# A nanobody against a Phytophthora BRCT domain

A binder at this site had to meet two kinds of chemistry at once. A proline-rich loop offered mostly hydrocarbon surface, while the nearby helices and loops mixed greasy side chains with amides and charges, which are costly to bury without a partner. The target was a BRCT domain-containing protein from Phytophthora, possibly just one domain of it, and the binder was a 115-residue nanobody.

Target sequence: MLFADFCFHVIGEFLPPMPPITELNTLICMGGGELIAFMDEIPEEMHKRENRTRKLIIVSDKINPIALRQLTRQLKAQPQVNAVSSAIIVNYLWVINSISEAKLRELP

Starting nanobody: QVQLVESGGGLVQAGGSLRLSCAASGFTISDSLAAWYRQAPGKEREWVAAIIGSGGITKYADSVKGRFTISRDNAKNTVYLQMNSLKPEDTAVYYCYVAKENSYWGQGTQVTVSA

The two are predicted to dock like this:
Amino acid sequence: MLFADFCFHVIGEFLPPMPPITELNTLICMGGGELIAFMDEIPEEMHKRENRTRKLIIVSDKINPIALRQLTRQLKAQPQVNAVSSAIIVNYLWVINSISEAKLRELP
Amino acid sequence: QVQLVESGGGLVQAGGSLRLSCAASGFTISDSLAAWYRQAPGKEREWVAAIIGSGGITKYADSVKGRFTISRDNAKNTVYLQMNSLKPEDTAVYYCYVAKENSYWGQGTQVTVSA
Repeated sequence: MLFADFCFHVIGEFLPPMPPITELNTLICMGGGELIAFMDEIPEEMHKRENRTRKLIIVSDKINPIALRQLTRQLKAQPQVNAVSSAIIVNYLWVINSISEAKLRELP
Repeated sequence: QVQLVESGGGLVQAGGSLRLSCAASGFTISDSLAAWYRQAPGKEREWVAAIIGSGGITKYADSVKGRFTISRDNAKNTVYLQMNSLKPEDTAVYYCYVAKENSYWGQGTQVTVSA
């Protein structure tokens, strides 16, 4: 499965024409990823036995590299994310393109 | 340098058709979000249609579903909007929008639909 090694948390407004969070979550599940619906659940979910070998991907509606770097700094300063050494922040196009190409796009 | 050049706008009677084109240079559209927005006089710019990612997922605003078709030609690096069954309320300046690592807007092309 394309996303088998990852847990995902999706963050942002995702205003049209961006795919809404529900569509992104569907794609993530089709790829074999595990969803974490709320940021407060991240430490508990990542410590579960079934997820111990998984890395955390946070999917953002920010595309601009400067905005993504700023969001990354903000998220990694939060206790819920700071406790997860493997956290990676990507934009939503990473998910969509990885699915349509049946191959993981490069991670930042 | 990124440039988006829209074309295909004009005056058309209600019930008619137009095809808008947006040719991109300095930016590869094949794995991006590409979209058309429109702005009527005195109104805010609104999203119309999008083609998203390398898989070409298409989405449409409710007001244009079934009448407009977004497509792209990756070899020509160009996005199209086929507009059928045009109504006077479709009268607006239509803008091309693309986004991947950065976002860019075209300068717009006028579409006028007469009764």

All structures and binding outcomes here were predicted computationally, and none was measured. Residues are numbered sequentially along each chain, without an antibody numbering scheme. Every mutation was made in the binder, on the running best.

## The binder's CDR loops

The first step was S54P in CDR2. The starting design could not be placed reliably on the target, so S54 had no assignable partners. The mutation appeared to impair predicted binding. The proline variant could not be placed either, leaving no contacts to explain the drop.

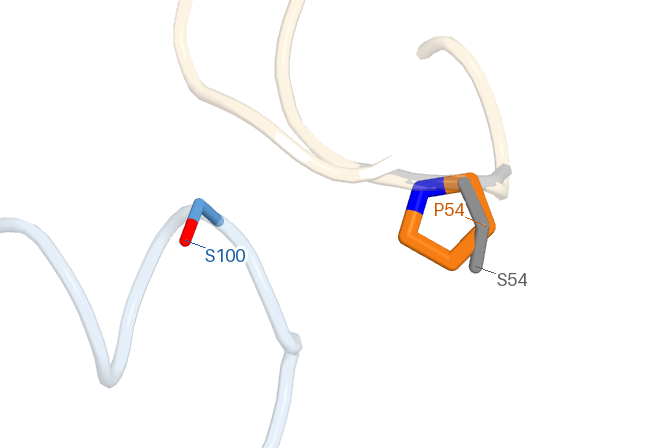
S54P near target S100, with the old binder laid onto the new pose; in close-ups the old side chain is gray, the new one orange and target residues blue. Each close-up shows one of several predicted models, with close polar atoms joined by dashes; the text goes by what most predictions agree on, which may be fewer bonds.

Next came E101I in CDR3, where the binder's glutamate likewise had no defined contacts. As a result of the mutation, predicted affinity was lost. The pose remained uncertain and offered no structural reason.

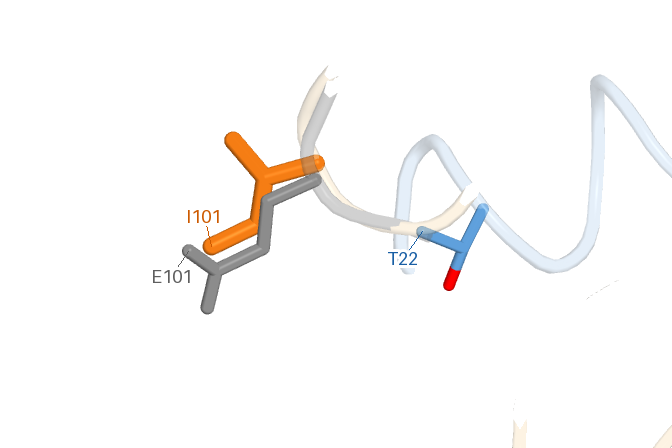
E101I near target T22, with the old binder laid onto the new pose.

S32A removed a hydroxyl from a CDR1 serine, again with no known partners. In terms of predicted binding, it made the binder superior to the running best, and it was carried forward. The complex now had a credible pose, with A32 grazing target L93. A methyl group probably suited that leucine better than a hydroxyl did.

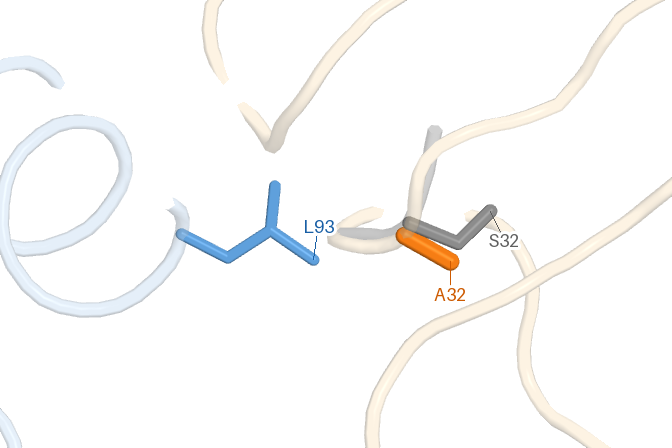
S32A beside target L93.

A32V then enlarged the side chain that grazed target L93. This appeared to weaken modelled binding. The pose became uncertain again. Taken with the serine, this suggested a space for something both small and nonpolar.

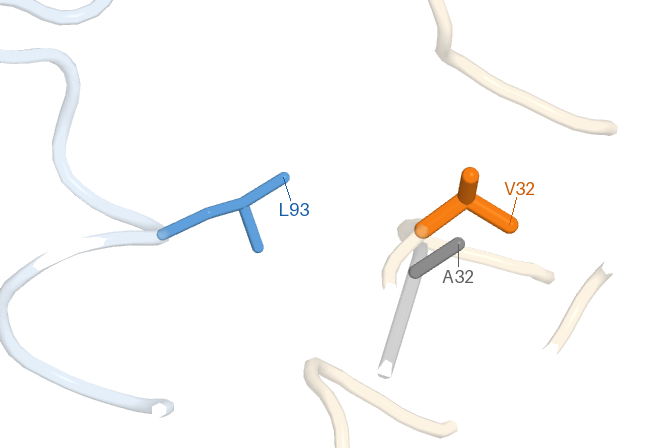
A32V beside target L93.

L33I altered the neighboring leucine, which rested against target P17 and Y92. Predicted affinity fell as a result. No reliable pose survived. Isoleucine is as greasy as leucine but branches closer to the backbone, so shape was the likely problem between those two rings.

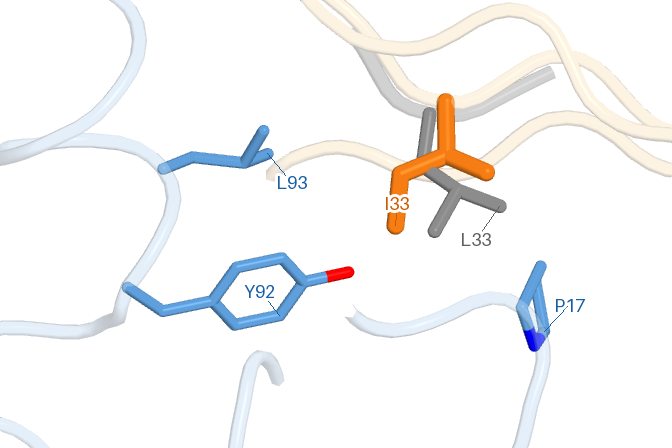
L33I with target P17, Y92 and L93.

## CDR3 and CDR2 around the target's loops

A99D put a carboxylate in CDR3, where alanine had only brushed target I63 and L93. The model made this binder far superior to the running best, and the mutation was kept. D99 packed against target I63, while binder L33 gained target M18 and binder K59 lost its packing on target P19. The interface seemed to have resettled, so the benefit may have extended beyond the aspartate's own contact.

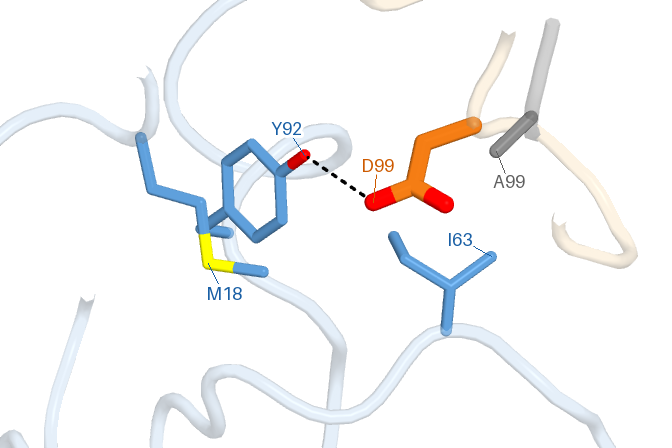
A99D with target M18, I63 and Y92.

I52L changed a CDR2 isoleucine that lay against target P19. It appeared to impair predicted binding. Leucine still packed on that proline, so the contacts did not account for the difference.

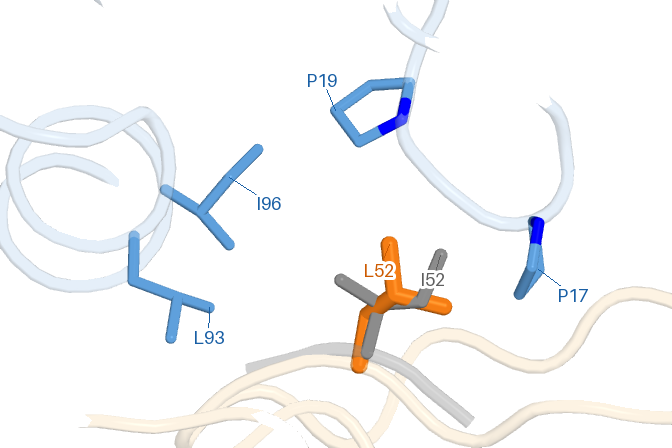
I52L with target P17, P19, L93 and I96.

D99I replaced the aspartate packed on target I63 with a hydrophobe. As a result, much of the predicted affinity was lost. The variant had no dependable pose. Although isoleucine might seem a natural partner for I63, the position apparently needed aspartate's polarity or shape.

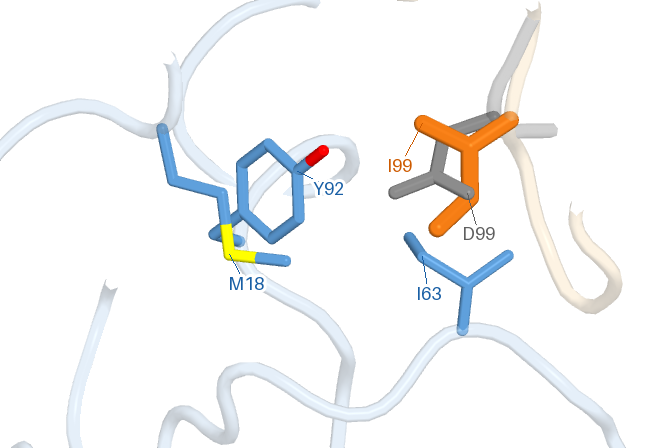
D99I with target M18, I63 and Y92, the variant laid onto the earlier design's pose.

N102D converted an amide to an acid in CDR3, where the asparagine had hydrogen-bonded to target N64. In computed binding, the variant was superior to the running best and took its place. D102 packed against N64 without that hydrogen bond. The added charge may have helped, but the contacts alone did not explain the gain.

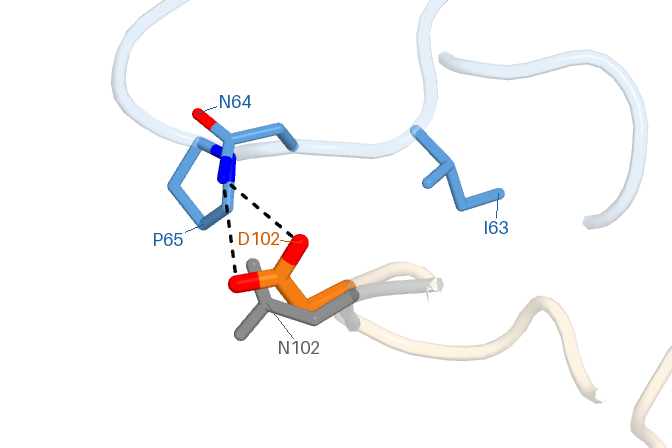
N102D with target I63, N64 and P65.

## The target's polar helix face and R105

S54I revisited a serine that, in the running best, hydrogen-bonded to target N97, S100 and E101, packed on that glutamate and made a backbone bond to N97. The mutation appeared to have essentially no effect on predicted binding, and serine stayed. Isoleucine kept the backbone bond and the packing, but the side-chain bonds vanished, as did the backbone bond from binder G55 to target S100. Perhaps those bonds gave little net benefit over bonding to water.

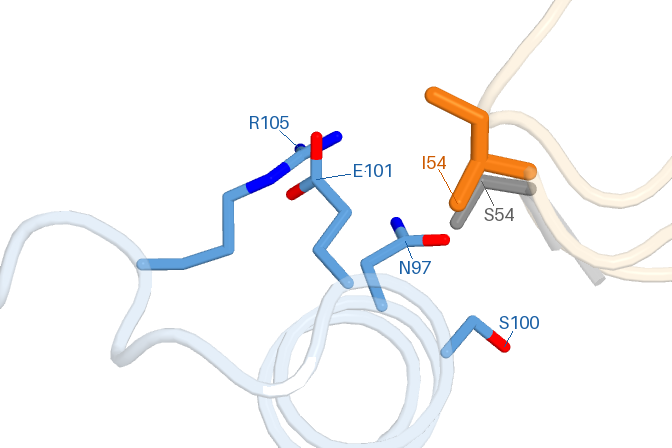
S54I with target N97, S100, E101 and R105.

D31N neutralized a CDR1 aspartate that packed on and formed a salt bridge with target R105, while its backbone bonded to target N97. Some predicted affinity was lost as a result. Only the backbone bond remained. Since the two side chains are nearly the same size, the missing charge was the likely cause.

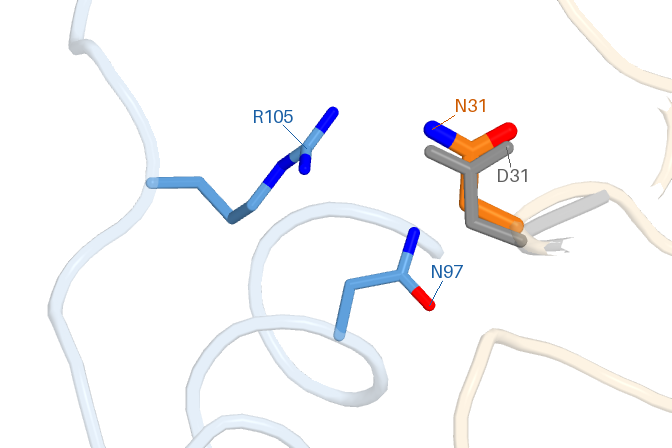
D31N with target N97 and R105.

## CDR3 and the two flanks of the site

E101S shortened the binder's glutamate, which only skimmed target I63, N64 and P65. In predicted binding it was on par with the running best, and it was not adopted. Serine skimmed the same three residues, suggesting that the charge contributed little here.

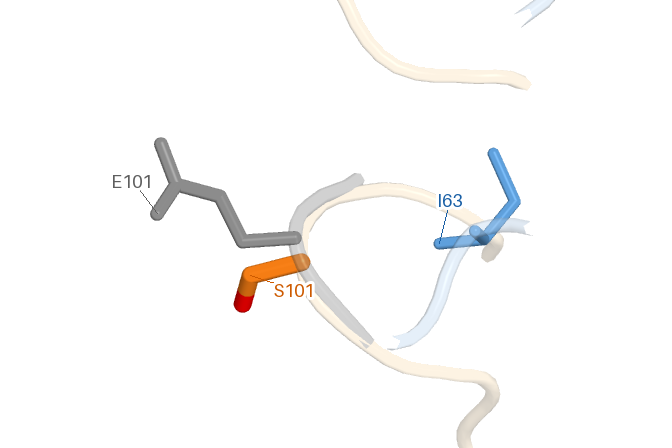
Binder mutation E101S beside target I63.

D99F introduced an aromatic ring in place of the aspartate, which by now both packed on target I63 and hydrogen-bonded to target Y92. It appeared to impair modelled binding severely. The pose was no longer reliable. Phenylalanine could not replace the bond to the tyrosine and was probably too bulky as well.

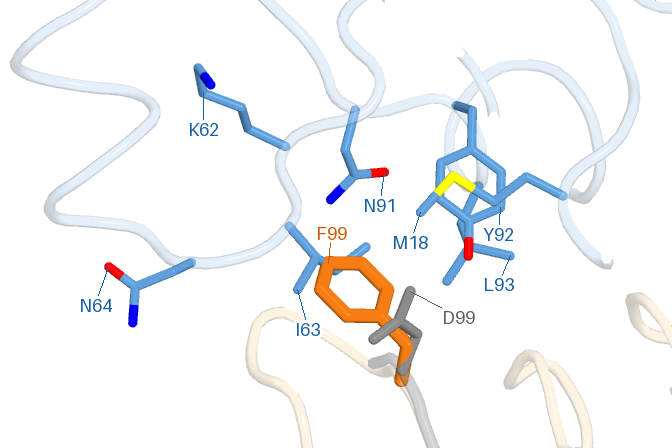
D99F with target M18, K62, I63, N64, N91, Y92 and L93, the variant laid onto the earlier design's pose.

K59F replaced the CDR2 lysine that formed a salt bridge with target E23. As a result, predicted affinity dropped sharply. The binder could not be confidently placed. A rigid, neutral ring cannot pair with glutamate, and the nearby prolines apparently offered no compensation.

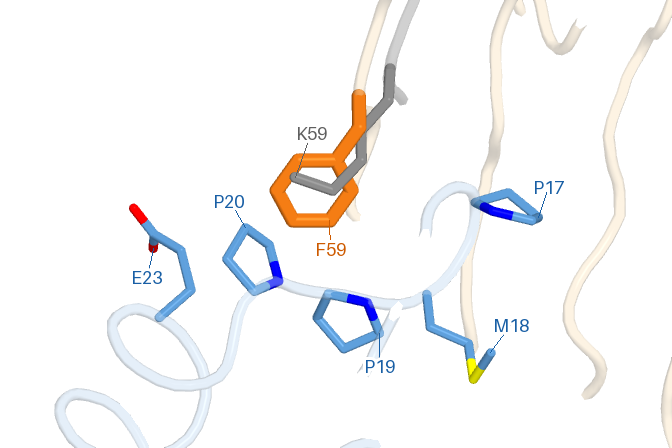
K59F with target P17, M18, P19, P20 and E23.

K100M removed the charge from a CDR3 lysine that lightly touched target I63, N91 and L93. In terms of predicted binding, it left the binder far inferior to the running best. Methionine retained only the touch on I63, while binder I57 gained packing on target I96. Such small changes hardly explained so large a loss, though the lysine may have helped hold the shape of its acidic loop.

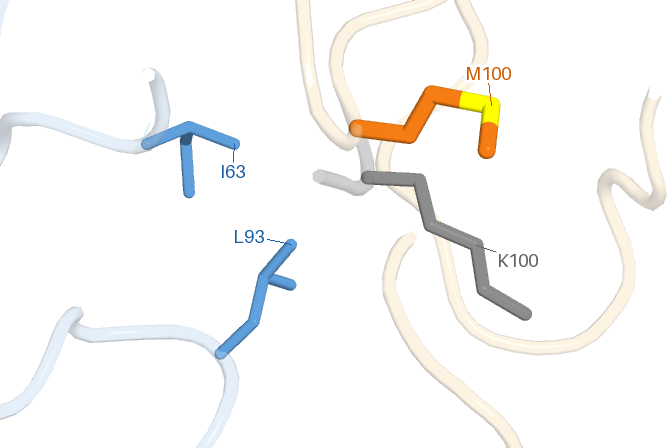
K100M with target I63 and L93.

E101H tried a ring in place of the binder glutamate skimming target I63, N64 and P65. It appeared to leave predicted binding about unchanged, and glutamate stayed. Histidine made the same glancing contacts. This peripheral position seemed to accept varied polar residues, although isoleucine had fared worse in the starting design.

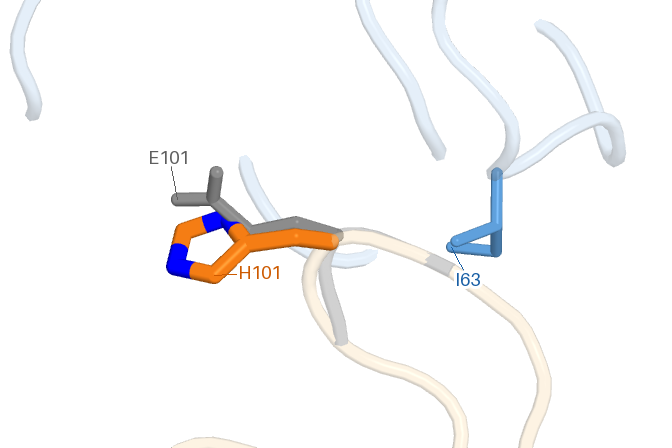
Binder mutation E101H beside target I63.

D99I was then tried on the running best that now carried D102, with D99 packed on target I63 and bonded to target Y92. Once again, a large share of predicted affinity was lost. No trustworthy pose emerged. Alanine, isoleucine and phenylalanine had all fallen well short of aspartate, pointing to a need for a compact polar group.

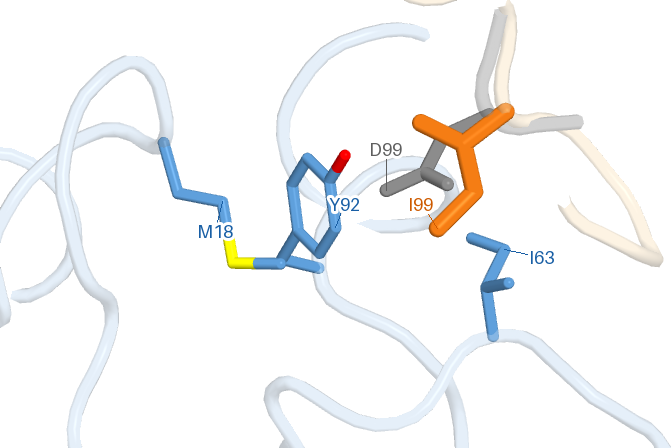
D99I with target M18, I63 and Y92, the variant laid onto the earlier design's pose.

D31P put proline in place of the aspartate that paired with target R105 and bonded through its backbone to target N97. In modelled binding, the variant was far inferior to the running best. As with asparagine, the backbone bond survived and the arginine contacts disappeared. The steeper loss may have reflected proline's added constraint on CDR1.

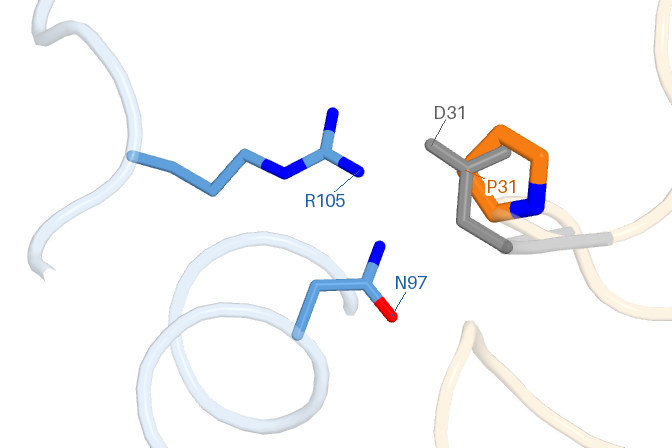
D31P with target N97 and R105.

## The interface as a whole

The best design carried S32A, A99D and N102D. It had a confidently modelled interface and was predicted to bind far better than the starting nanobody.

Final nanobody: QVQLVESGGGLVQAGGSLRLSCAASGFTISDALAAWYRQAPGKEREWVAAIIGSGGITKYADSVKGRFTISRDNAKNTVYLQMNSLKPEDTAVYYCYVDKEDSYWGQGTQVTVSA

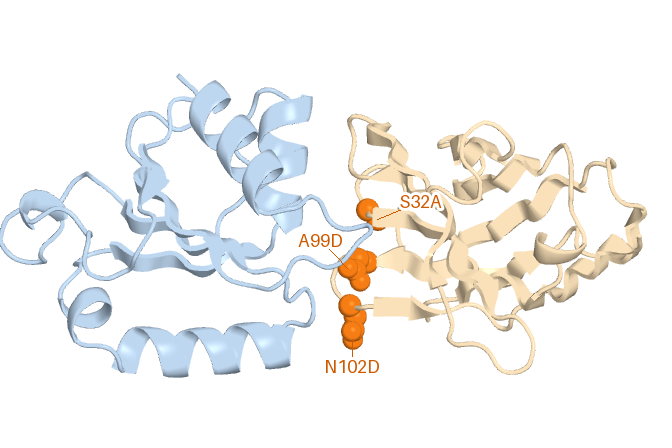
The whole final complex, with the target pale blue, the binder pale orange and the side chains that differ from the start as orange spheres.

The predictions favored a hydrophobic cover for the target's proline-rich loop. Binder L33 lay on target P17, M18 and Y92, framework W47 on P16 and P17, A50 on P17, and I52 on P19 and I96. Shape seemed to matter, since even swapping leucine and isoleucine at binder positions 33 or 52 was unfavorable. W47 and A50 were never varied. At binder position 32, alanine was preferred to both serine and valine.

Around that cover, the predictions favored specific charged residues in the binder: aspartate at 31 for target R105, lysine at 59 for target E23, aspartate at 99 for target I63 and Y92, and aspartate at 102 beside target N64. Lysine at 100 was also strongly preferred to methionine, for less obvious reasons. Binder position 54 tolerated isoleucine and 101 tolerated serine or histidine, without gain. The changes to avoid, by these predictions, were proline at 31 or 54, neutralizing either salt bridge, and hydrophobic replacements in CDR3, especially at 99 and 100.